# Shaping a minibinder against a glyoxalase

The target is a glyoxalase from Rhodospirillales.

Target sequence: MDDGLARRVTPLTVVADMAETVATYVALGFEPVESGDAGCVGLRAGPTYHVVATKSYMERQFSPLTVALLLDRTTPYVYVSSLDEAKARLSPMAAIVEQAAPGDGIREAVVETGGQLLVLAEKVPAEA

Starting binder: GLTEREKEFIRLFEERFKEIKEKLENKKVSEEEREELKQQLRNMINIFRMFYRETKSELLYEALKDEYEEILEIIK

Backbone model:
């Protein structure tokens, strides 16, 4: 049971065109799992996933300037129980960019601290 | 010289800053809208710091240092 702040990490790869990237992972035995959006695919390996998203998919959630940071990189995508608490625990020297408005029940922030680039995400609770 | 990734970053940074400055110059902007625009500039500072820490590129820094300092003055 994990009741801490960080709950799960999934690698996120952002690319302009995902076809070659997806083919590489499939060749290694990953199973593509469609997300319902052509710009985002999960790549399953056992109980774990690698997510590949296109530049344009990410630009629906973050500014093009922010997405330029993530492009052609693989970044840890970390689910946290509270984004506000995660931000409060970061070094004051950390750089943080939060998406302007939550979409589809998720709050996300891009964070750089100590040379590490992360995406932190909190699922917004379903209405009570 | 500058990489293609750095050139694109510079272009996007300068374009966004120009857009935000133009909006801030509009005297009809409410106090709430002005604060939202300043938060966008704070985000840009943070994004620049992230990219500079990653690339360690002096050419990138030289290309954007004047804009960076101007943003800091606006948001101080």
């Amino acid at each position: 049971m994990d009741d801490g702040l960080a709950r799960r990490v999934t690698p996120l790869t952002v690319v302009a065109d995902m076809a070659e990237t997806v083919a590489t992972y499939v060749a290694l035995g990953f199973e593509p799992v469609e997300s319902g959006d052509a710009g985002c695919v999960g790549l399953r390996a056992g109980p774990t996933y690698h997510v590949v998203a296109t530049k344009s998919y990410m630009e629906r959630q973050f500014s093009p300037l922010t997405v330029a940071l993530l492009l052609d990189r693989t970044t840890p995508y970390v689910y946290v129980s509270s984004l506000d608490e995660a931000k409060a625990r970061l070094s004051p020297m950390a750089a943080i960019v939060e998406q302007a408005a939550p979409g589809d029940g998720i709050r996300e922030a891009v964070v750089e601290t100590g040379g590490q680039l992360l995406v932190l995400a909190e699922k917004v609770p379903a209405e009570a | 010289g500058l990489t293609e990734r750095e050139k694109e970053f510079i272009r996007l940074f300068e374009e966004r800053f120009k857009e935000i400055k133009e909006k801030l110059e509009n005297k009809k902007v409410s106090e709430e809208e002005r604060e939202e625009l300043k938060q966008q500039l704070r985000n840009m500072i943070n994004i620049f710091r992230m990219f500079y820490r990653e690339t360690k590129s002096e050419l990138l820094y030289e290309a954007l240092k004047d804009e960076y300092e101007e943003i800091l003055e606006i948001i101080k």

All structures and binding effects here come from computation, not measurement.

## The second helix and its neighbours

The first mutant combines I47L and M50V. In the starting binder, our first reference, Ile47 rests against the target's Leu65, Thr66, Leu69 and Val97, while Met50 reaches Leu69, Ala95, Ile96, Val97, Val110 and Glu112. When it comes to this pair, predicted binding stays about where it was, so neither swap is kept. Leu47 preserves its partners, and Val50 meets only target Leu69, Glu112 and Leu117, suggesting that methionine's reach is dispensable.

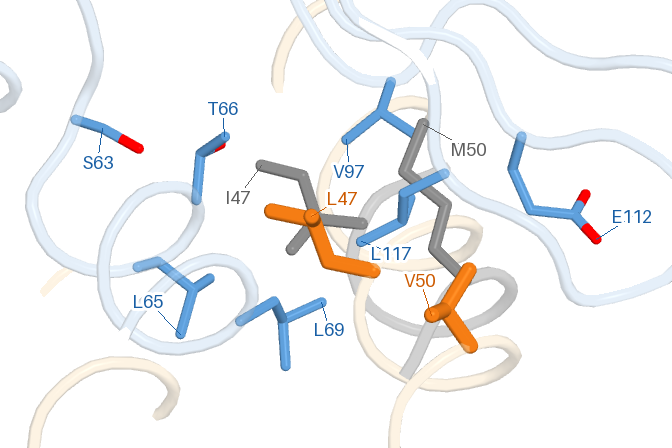
M50V and I47L, old side chains gray and new ones orange, with target residues including Leu65, Leu69 and Val97 in blue. Only one of the repeated predictions is pictured each time, with dashes for its possible hydrogen bonds; the text goes by what most predictions agree on, which may be fewer bonds.

Next come R5Y, L12M and I47W. Binder Arg5 hydrogen-bonds to the target's Leu69 backbone, Leu12 lies against target Pro64 and Leu65, and Ile47 also touches Leu65. This set is predicted to underperform the reference. No reliable bound arrangement emerges, perhaps because tryptophan is too bulky for isoleucine's space.

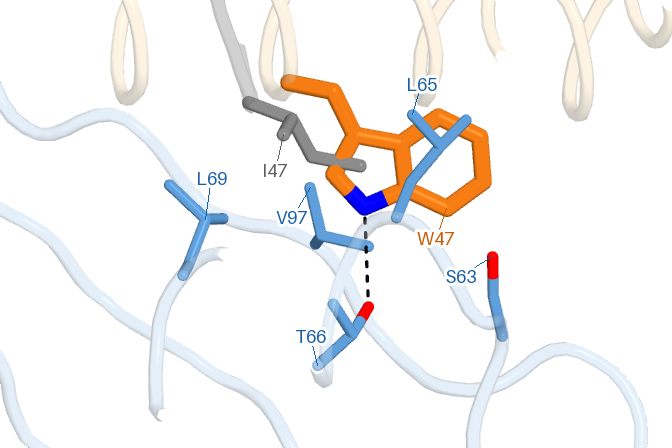
I47W beside target Leu65, Thr66, Leu69 and Val97.

Q40E and R53K follow. Binder Gln40 has no lasting partner, while Arg53 forms a salt bridge with target Glu112 and a hydrogen bond to the Met93 backbone. Compared with the reference, the pair produces tighter predicted binding and is carried forward. Lys53 keeps the salt bridge but loses the hydrogen bond. The benefit may lie elsewhere: binder Glu8 now pairs with target Lys55, and binder Arg5 bonds to the target's Leu71 backbone.

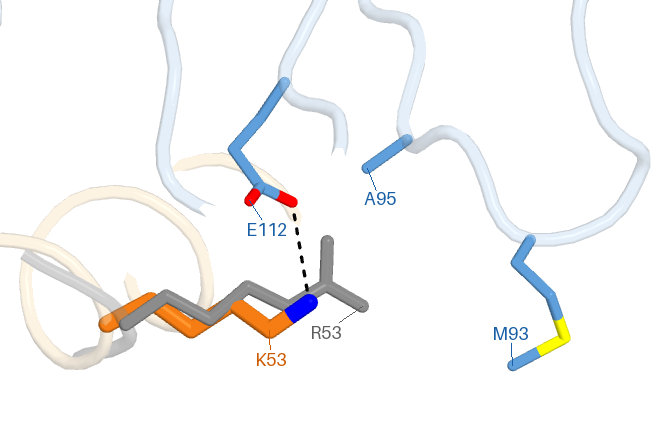
R53K near target Met93, Ala95 and Glu112.

R5I, N43Y and M50V replace the binder's backbone-bonding arginine, an asparagine against target Val97, and the long methionine. For this trio, predicted binding is far lower, and the binder's placement is uncertain. Since M50V was tolerated earlier, suspicion falls on losing arginine's hydrogen bonds or adding tyrosine's bulk.

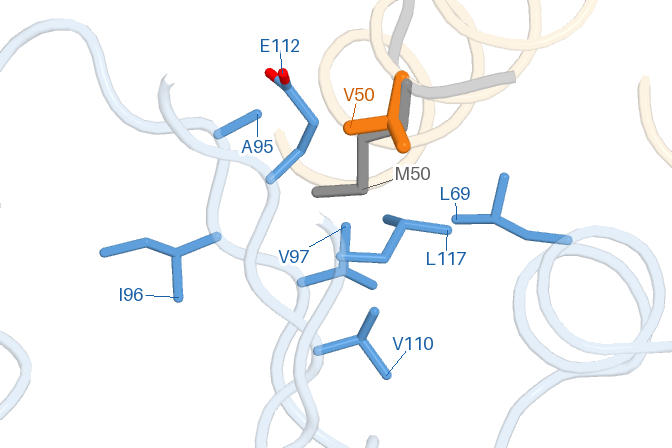
M50V among target Leu69, Val97 and Glu112.

R5W, M50W and F51V revisit binder Arg5 and Met50 and also replace Phe51, which touches target Leu69. The binder is now expected to bind far less readily. Its contacts cannot be read reliably, but tryptophan may crowd position 50 while valine leaves Leu69 less covered.

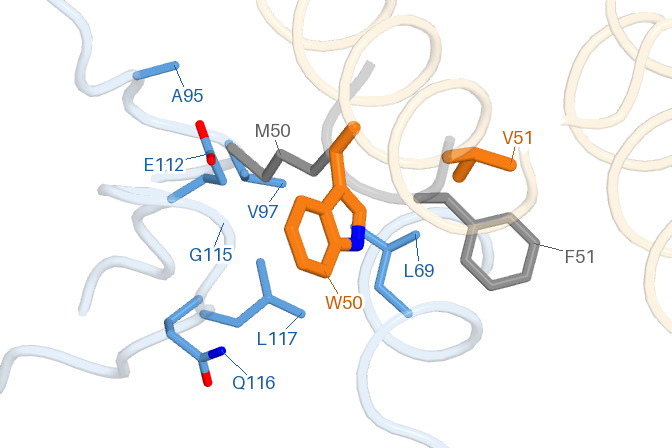
M50W and F51V near target Leu69, Glu112 and Leu117.

R5K, R16E and M50Y change the same arginine and methionine, plus binder Arg16, which has no regular partner. With these swaps, modelled binding gets much worse, and no dependable complex forms. A second setback with an aromatic at position 50 hints at limited room, although both mutants also lose Arg5.

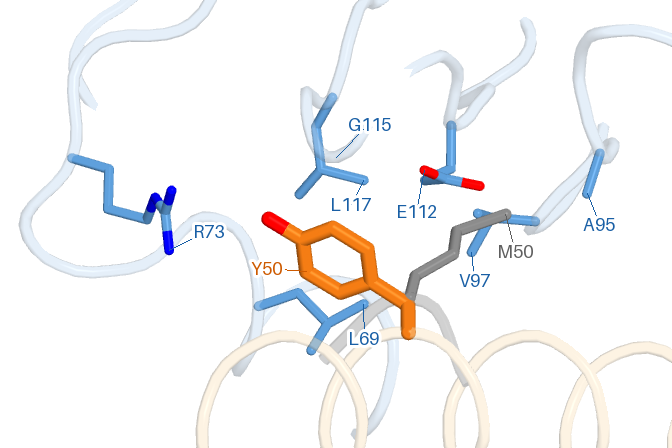
M50Y beside target Leu69, Arg73 and Glu112.

## Around the target's Leu65 and Leu69

L12I, F13Y and M44L alter three binder residues that touch target Leu65. The set underperforms the reference in the prediction. Ile12 and Tyr13 keep their partners, but Leu44 only grazes Leu65, and binder Ile47 loses target Val97. Even conservative swaps can apparently loosen a hydrophobic cluster by changing its shape.

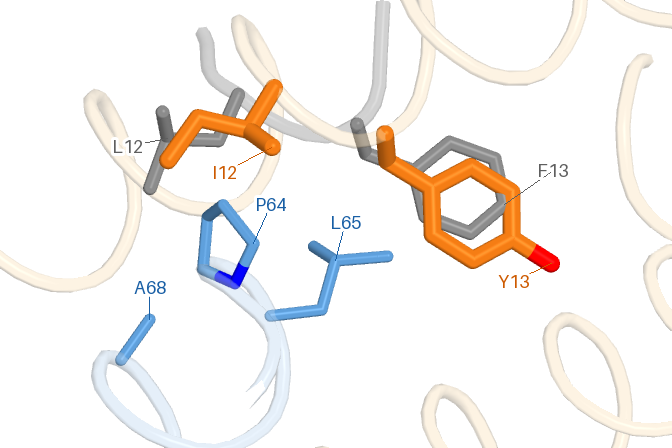
L12I and F13Y against target Pro64, Leu65 and Ala68.

R5V, F9Y and N43A replace the binder's backbone-bonding Arg5, Phe9 on target Leu65, and Asn43 on target Val97. Compared with the reference, they produce much looser computed binding. With no trustworthy structure, lost hydrogen bonds and a hydroxyl pushed against a greasy surface are only possible explanations.

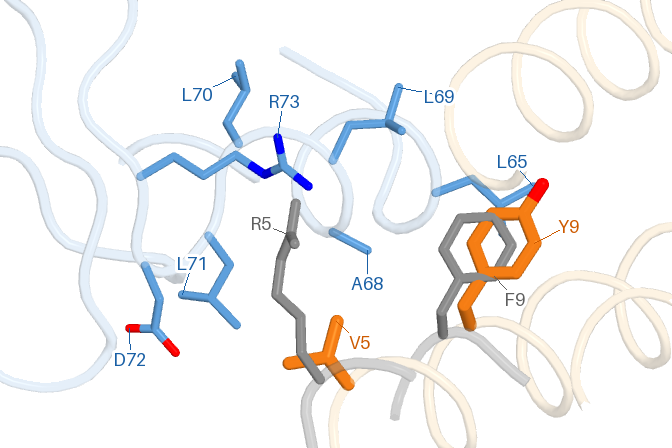
R5V and F9Y near target Leu65, Leu69, Leu71 and Arg73.

G1S, R16E and M50V change two binder residues without stable contacts, plus the methionine spanning target Leu69 and the nearby strands. For this mutant, predicted binding is higher, making it the reference. Ser1 stays free, Glu16 brushes target Ser63 and Leu65, and Val50 sits against Leu69 and Glu112. Binder Asn43 and Asn46 gain hydrogen bonds to the target backbone at Glu98 and Ile96, while binder Arg5 and Glu8 lose their backbone bonds and salt bridge. The smaller valine may let the second helix settle closer.

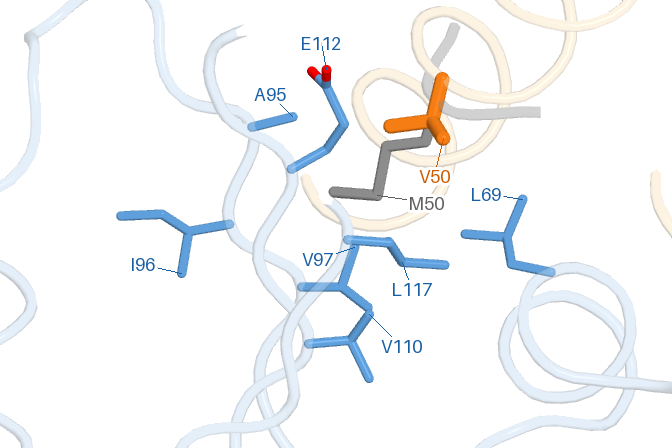
M50V with target Leu69, Ile96, Val97 and Glu112.

## Facing the target's strands

N43L, N46L and V50A replace both newly bonded asparagines and trim the valine on target Leu69. The binder is now predicted to bind far less readily, with no well-defined position on the target. Leucine side chains cannot hydrogen-bond, and alanine may be too small to fill valine's space, but these effects cannot be separated.

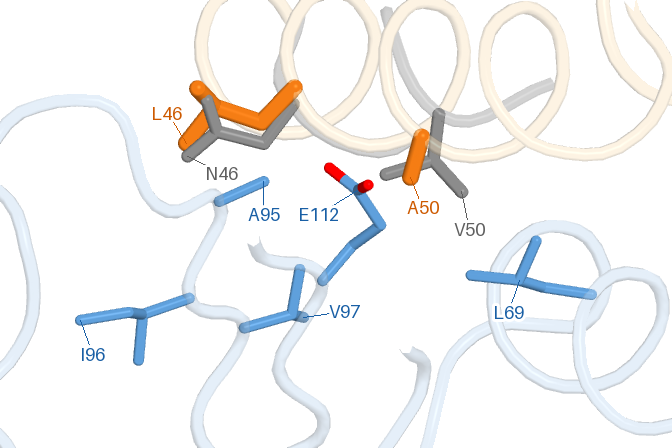
V50A and N46L near target Leu69, Ala95 and Ile96.

I47N and L59A change the isoleucine between target Leu65 and Val97, and a third-helix leucine with no lasting target contact. When it comes to these two, computed binding stays roughly level, and the reference stands. Asn47 keeps the same neighbours and hydrogen-bonds to target Thr66, which may repay the cost of burying a polar group.

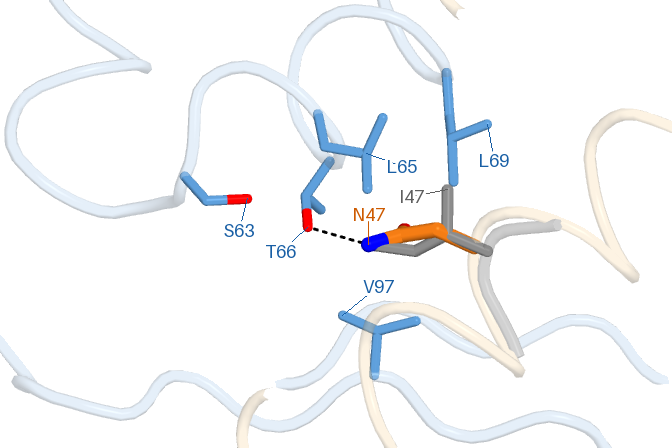
I47N among target Leu65, Thr66, Leu69 and Val97.

R49Q and K53L remove two positive charges from the binder: Arg49 has no consistent partner, while Lys53 pairs with target Glu112. The set is predicted to fall far short of the reference. Neither new residue holds on to the target. The lost salt bridge is the likeliest cause, though overall charge may also matter.

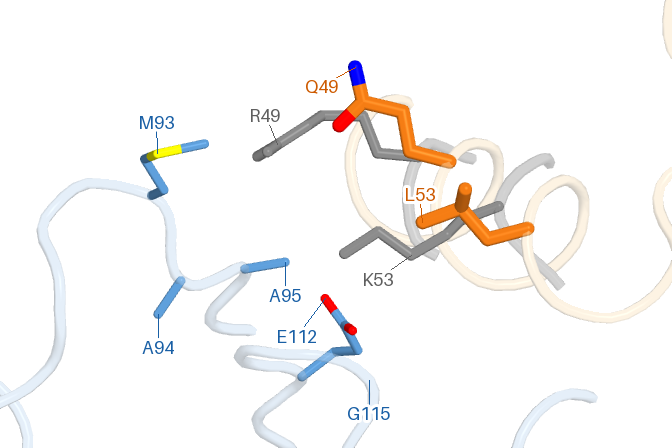
K53L and R49Q near target Met93, Ala95 and Glu112.

F13D and N43Y replace a ring on target Leu65 and the asparagine bonded to the target's Glu98 backbone. Against the reference, they produce looser modelled binding. Asp13 still touches Leu65, and Tyr43 lies on target Ile96 and Val97 without the hydrogen bond. Placing a charge against leucine is probably costly, because it must shed water without gaining a partner.

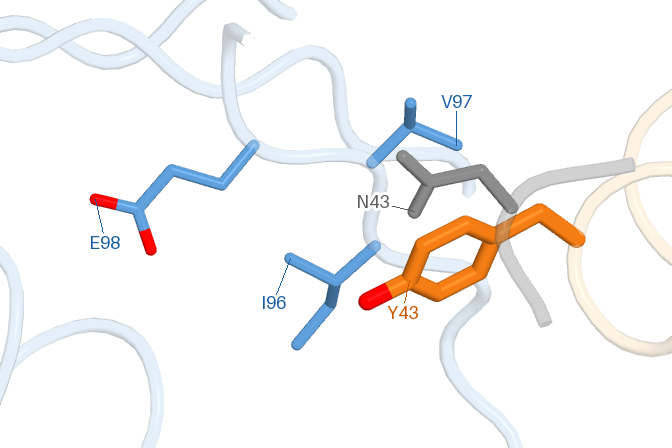
N43Y beside target Ile96, Val97 and Glu98.

## The first helix and the rim

R5A, F9P and E54F come next. Binder Arg5 sits near the like-charged target Arg73, with which binder Glu54 forms a salt bridge, and Phe9 covers target Leu65. For this set, expected binding is lower. Ala5 makes no stable contact and Pro9 hardly reaches Leu65, while Phe54 spreads over target Arg73, Glu112, Gly115 and Leu117. That extra packing seemingly cannot offset a lost salt bridge and a proline in a helix.

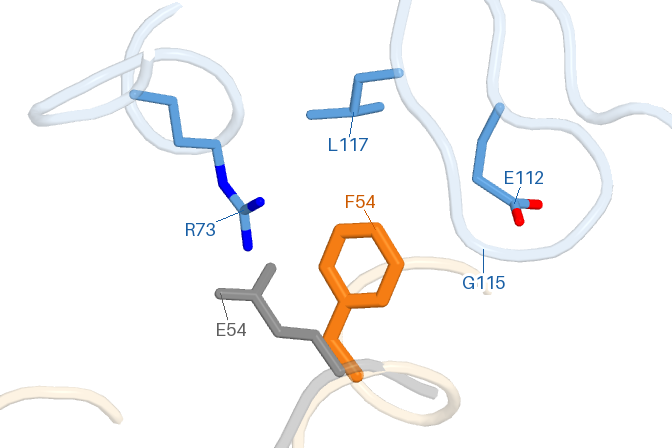
E54F against target Arg73, Glu112, Gly115 and Leu117.

L12I, F13P and E16Y change two binder residues resting on target Leu65 and one that skims it. The binder now binds far less readily in the model, and its contacts are unresolved. Proline is a plausible culprit, since it both removes a ring and interrupts the helix's backbone hydrogen bonds.

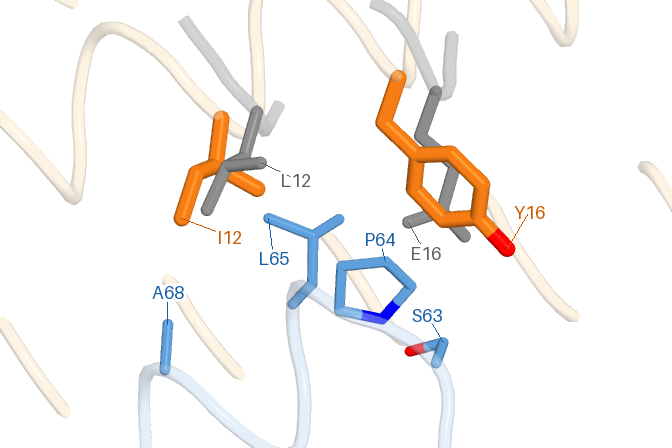
L12I and E16Y near target Ser63, Pro64, Leu65 and Ala68.

Of E22A, N46I and L59A, only the middle swap affects a contact: binder Asn46 touches target Ala95 and bonds to the Ile96 backbone. With these three, predicted binding gets better, and all join the reference. Ile46 trades the hydrogen bond for packing across target Ala95 and Val97, and binder Asn43 loses its backbone bond too. Hydrophobic cover seems to suit this strand, so N46L may not explain the earlier drop.

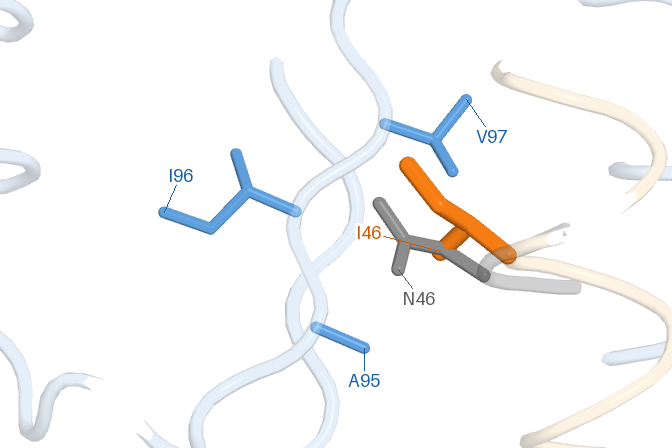
N46I beside target Ala95, Ile96 and Val97.

R5K, E8Q and K53N alter the binder's charged rim, where Arg5 lies near target Arg73, Glu8 grazes target Lys55, and Lys53 pairs with target Glu112. The set is computed to underperform the reference by a wide margin. Lys5 and Gln8 make only glancing contacts, and Asn53 has no steady partner, again pointing to the Glu112 salt bridge.

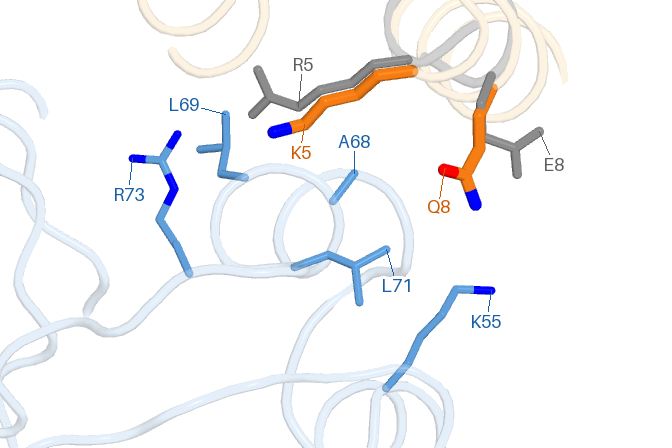
R5K and E8Q near target Lys55, Ala68, Leu71 and Arg73.

L12V comes alone, shortening a binder leucine that by now touches only target Pro64. Compared with the reference, it produces tighter predicted binding and is kept. Val12 meets target Pro64, Leu65 and Ala68, and binder Phe9 also reaches Ala68. Binder Arg5 and Glu8 regain their bonds to the target's Leu71 backbone and Lys55. A smaller side chain probably lets the whole helix sit closer.

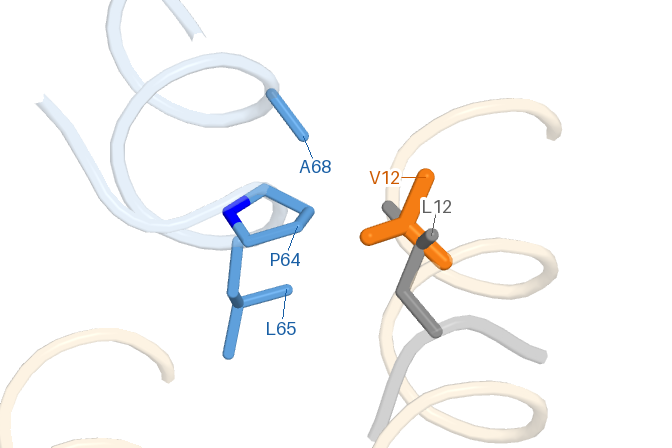
L12V against target Pro64, Leu65 and Ala68.

## The whole interface

This last mutant is the best design, predicted to bind far better than the start. It carries G1S, L12V, R16E, E22A, Q40E, N46I, M50V and R53K.

Final binder: SLTEREKEFIRVFEEEFKEIKAKLENKKVSEEEREELKQELRNMIIIFRVFYKETKSEALYEALKDEYEEILEIIK

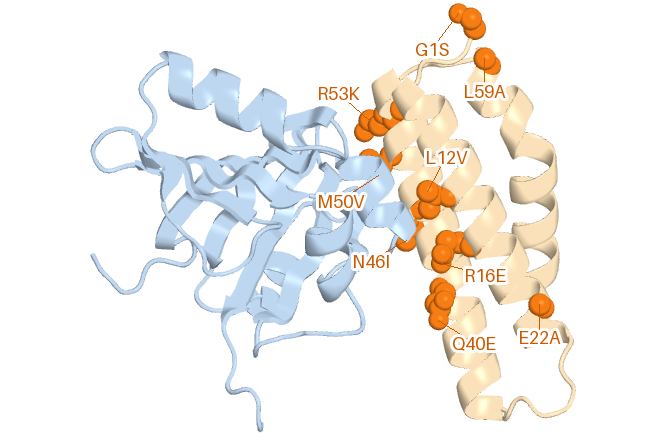
The final complex, target pale blue and binder pale orange, with side chains that differ from the start as orange spheres.

The predictions favor a closely fitted hydrophobic face over the target's Leu65 and Leu69, supplied by binder Phe9, Phe13, Met44, Ile47 and Phe51. Position 47 also appears to accept leucine or asparagine. Compact, branched side chains complete the face: valine at 12, isoleucine at 46 over target Ala95 and Val97, and valine at 50. Only Val12 shows its benefit in isolation.

At the rim, they favor complementary charges: a positive residue at binder position 53 for target Glu112, and glutamates at 8 and 54 for target Lys55 and Arg73. Binder Arg5 and Asn43 look worth keeping, since every mutant replacing either fares worse, though always alongside other swaps.

They discourage large aromatics at binder positions 47 and 50, prolines in the first helix, a charge at 13 and a neutral residue at 53, each a lesson inferred from combined swaps.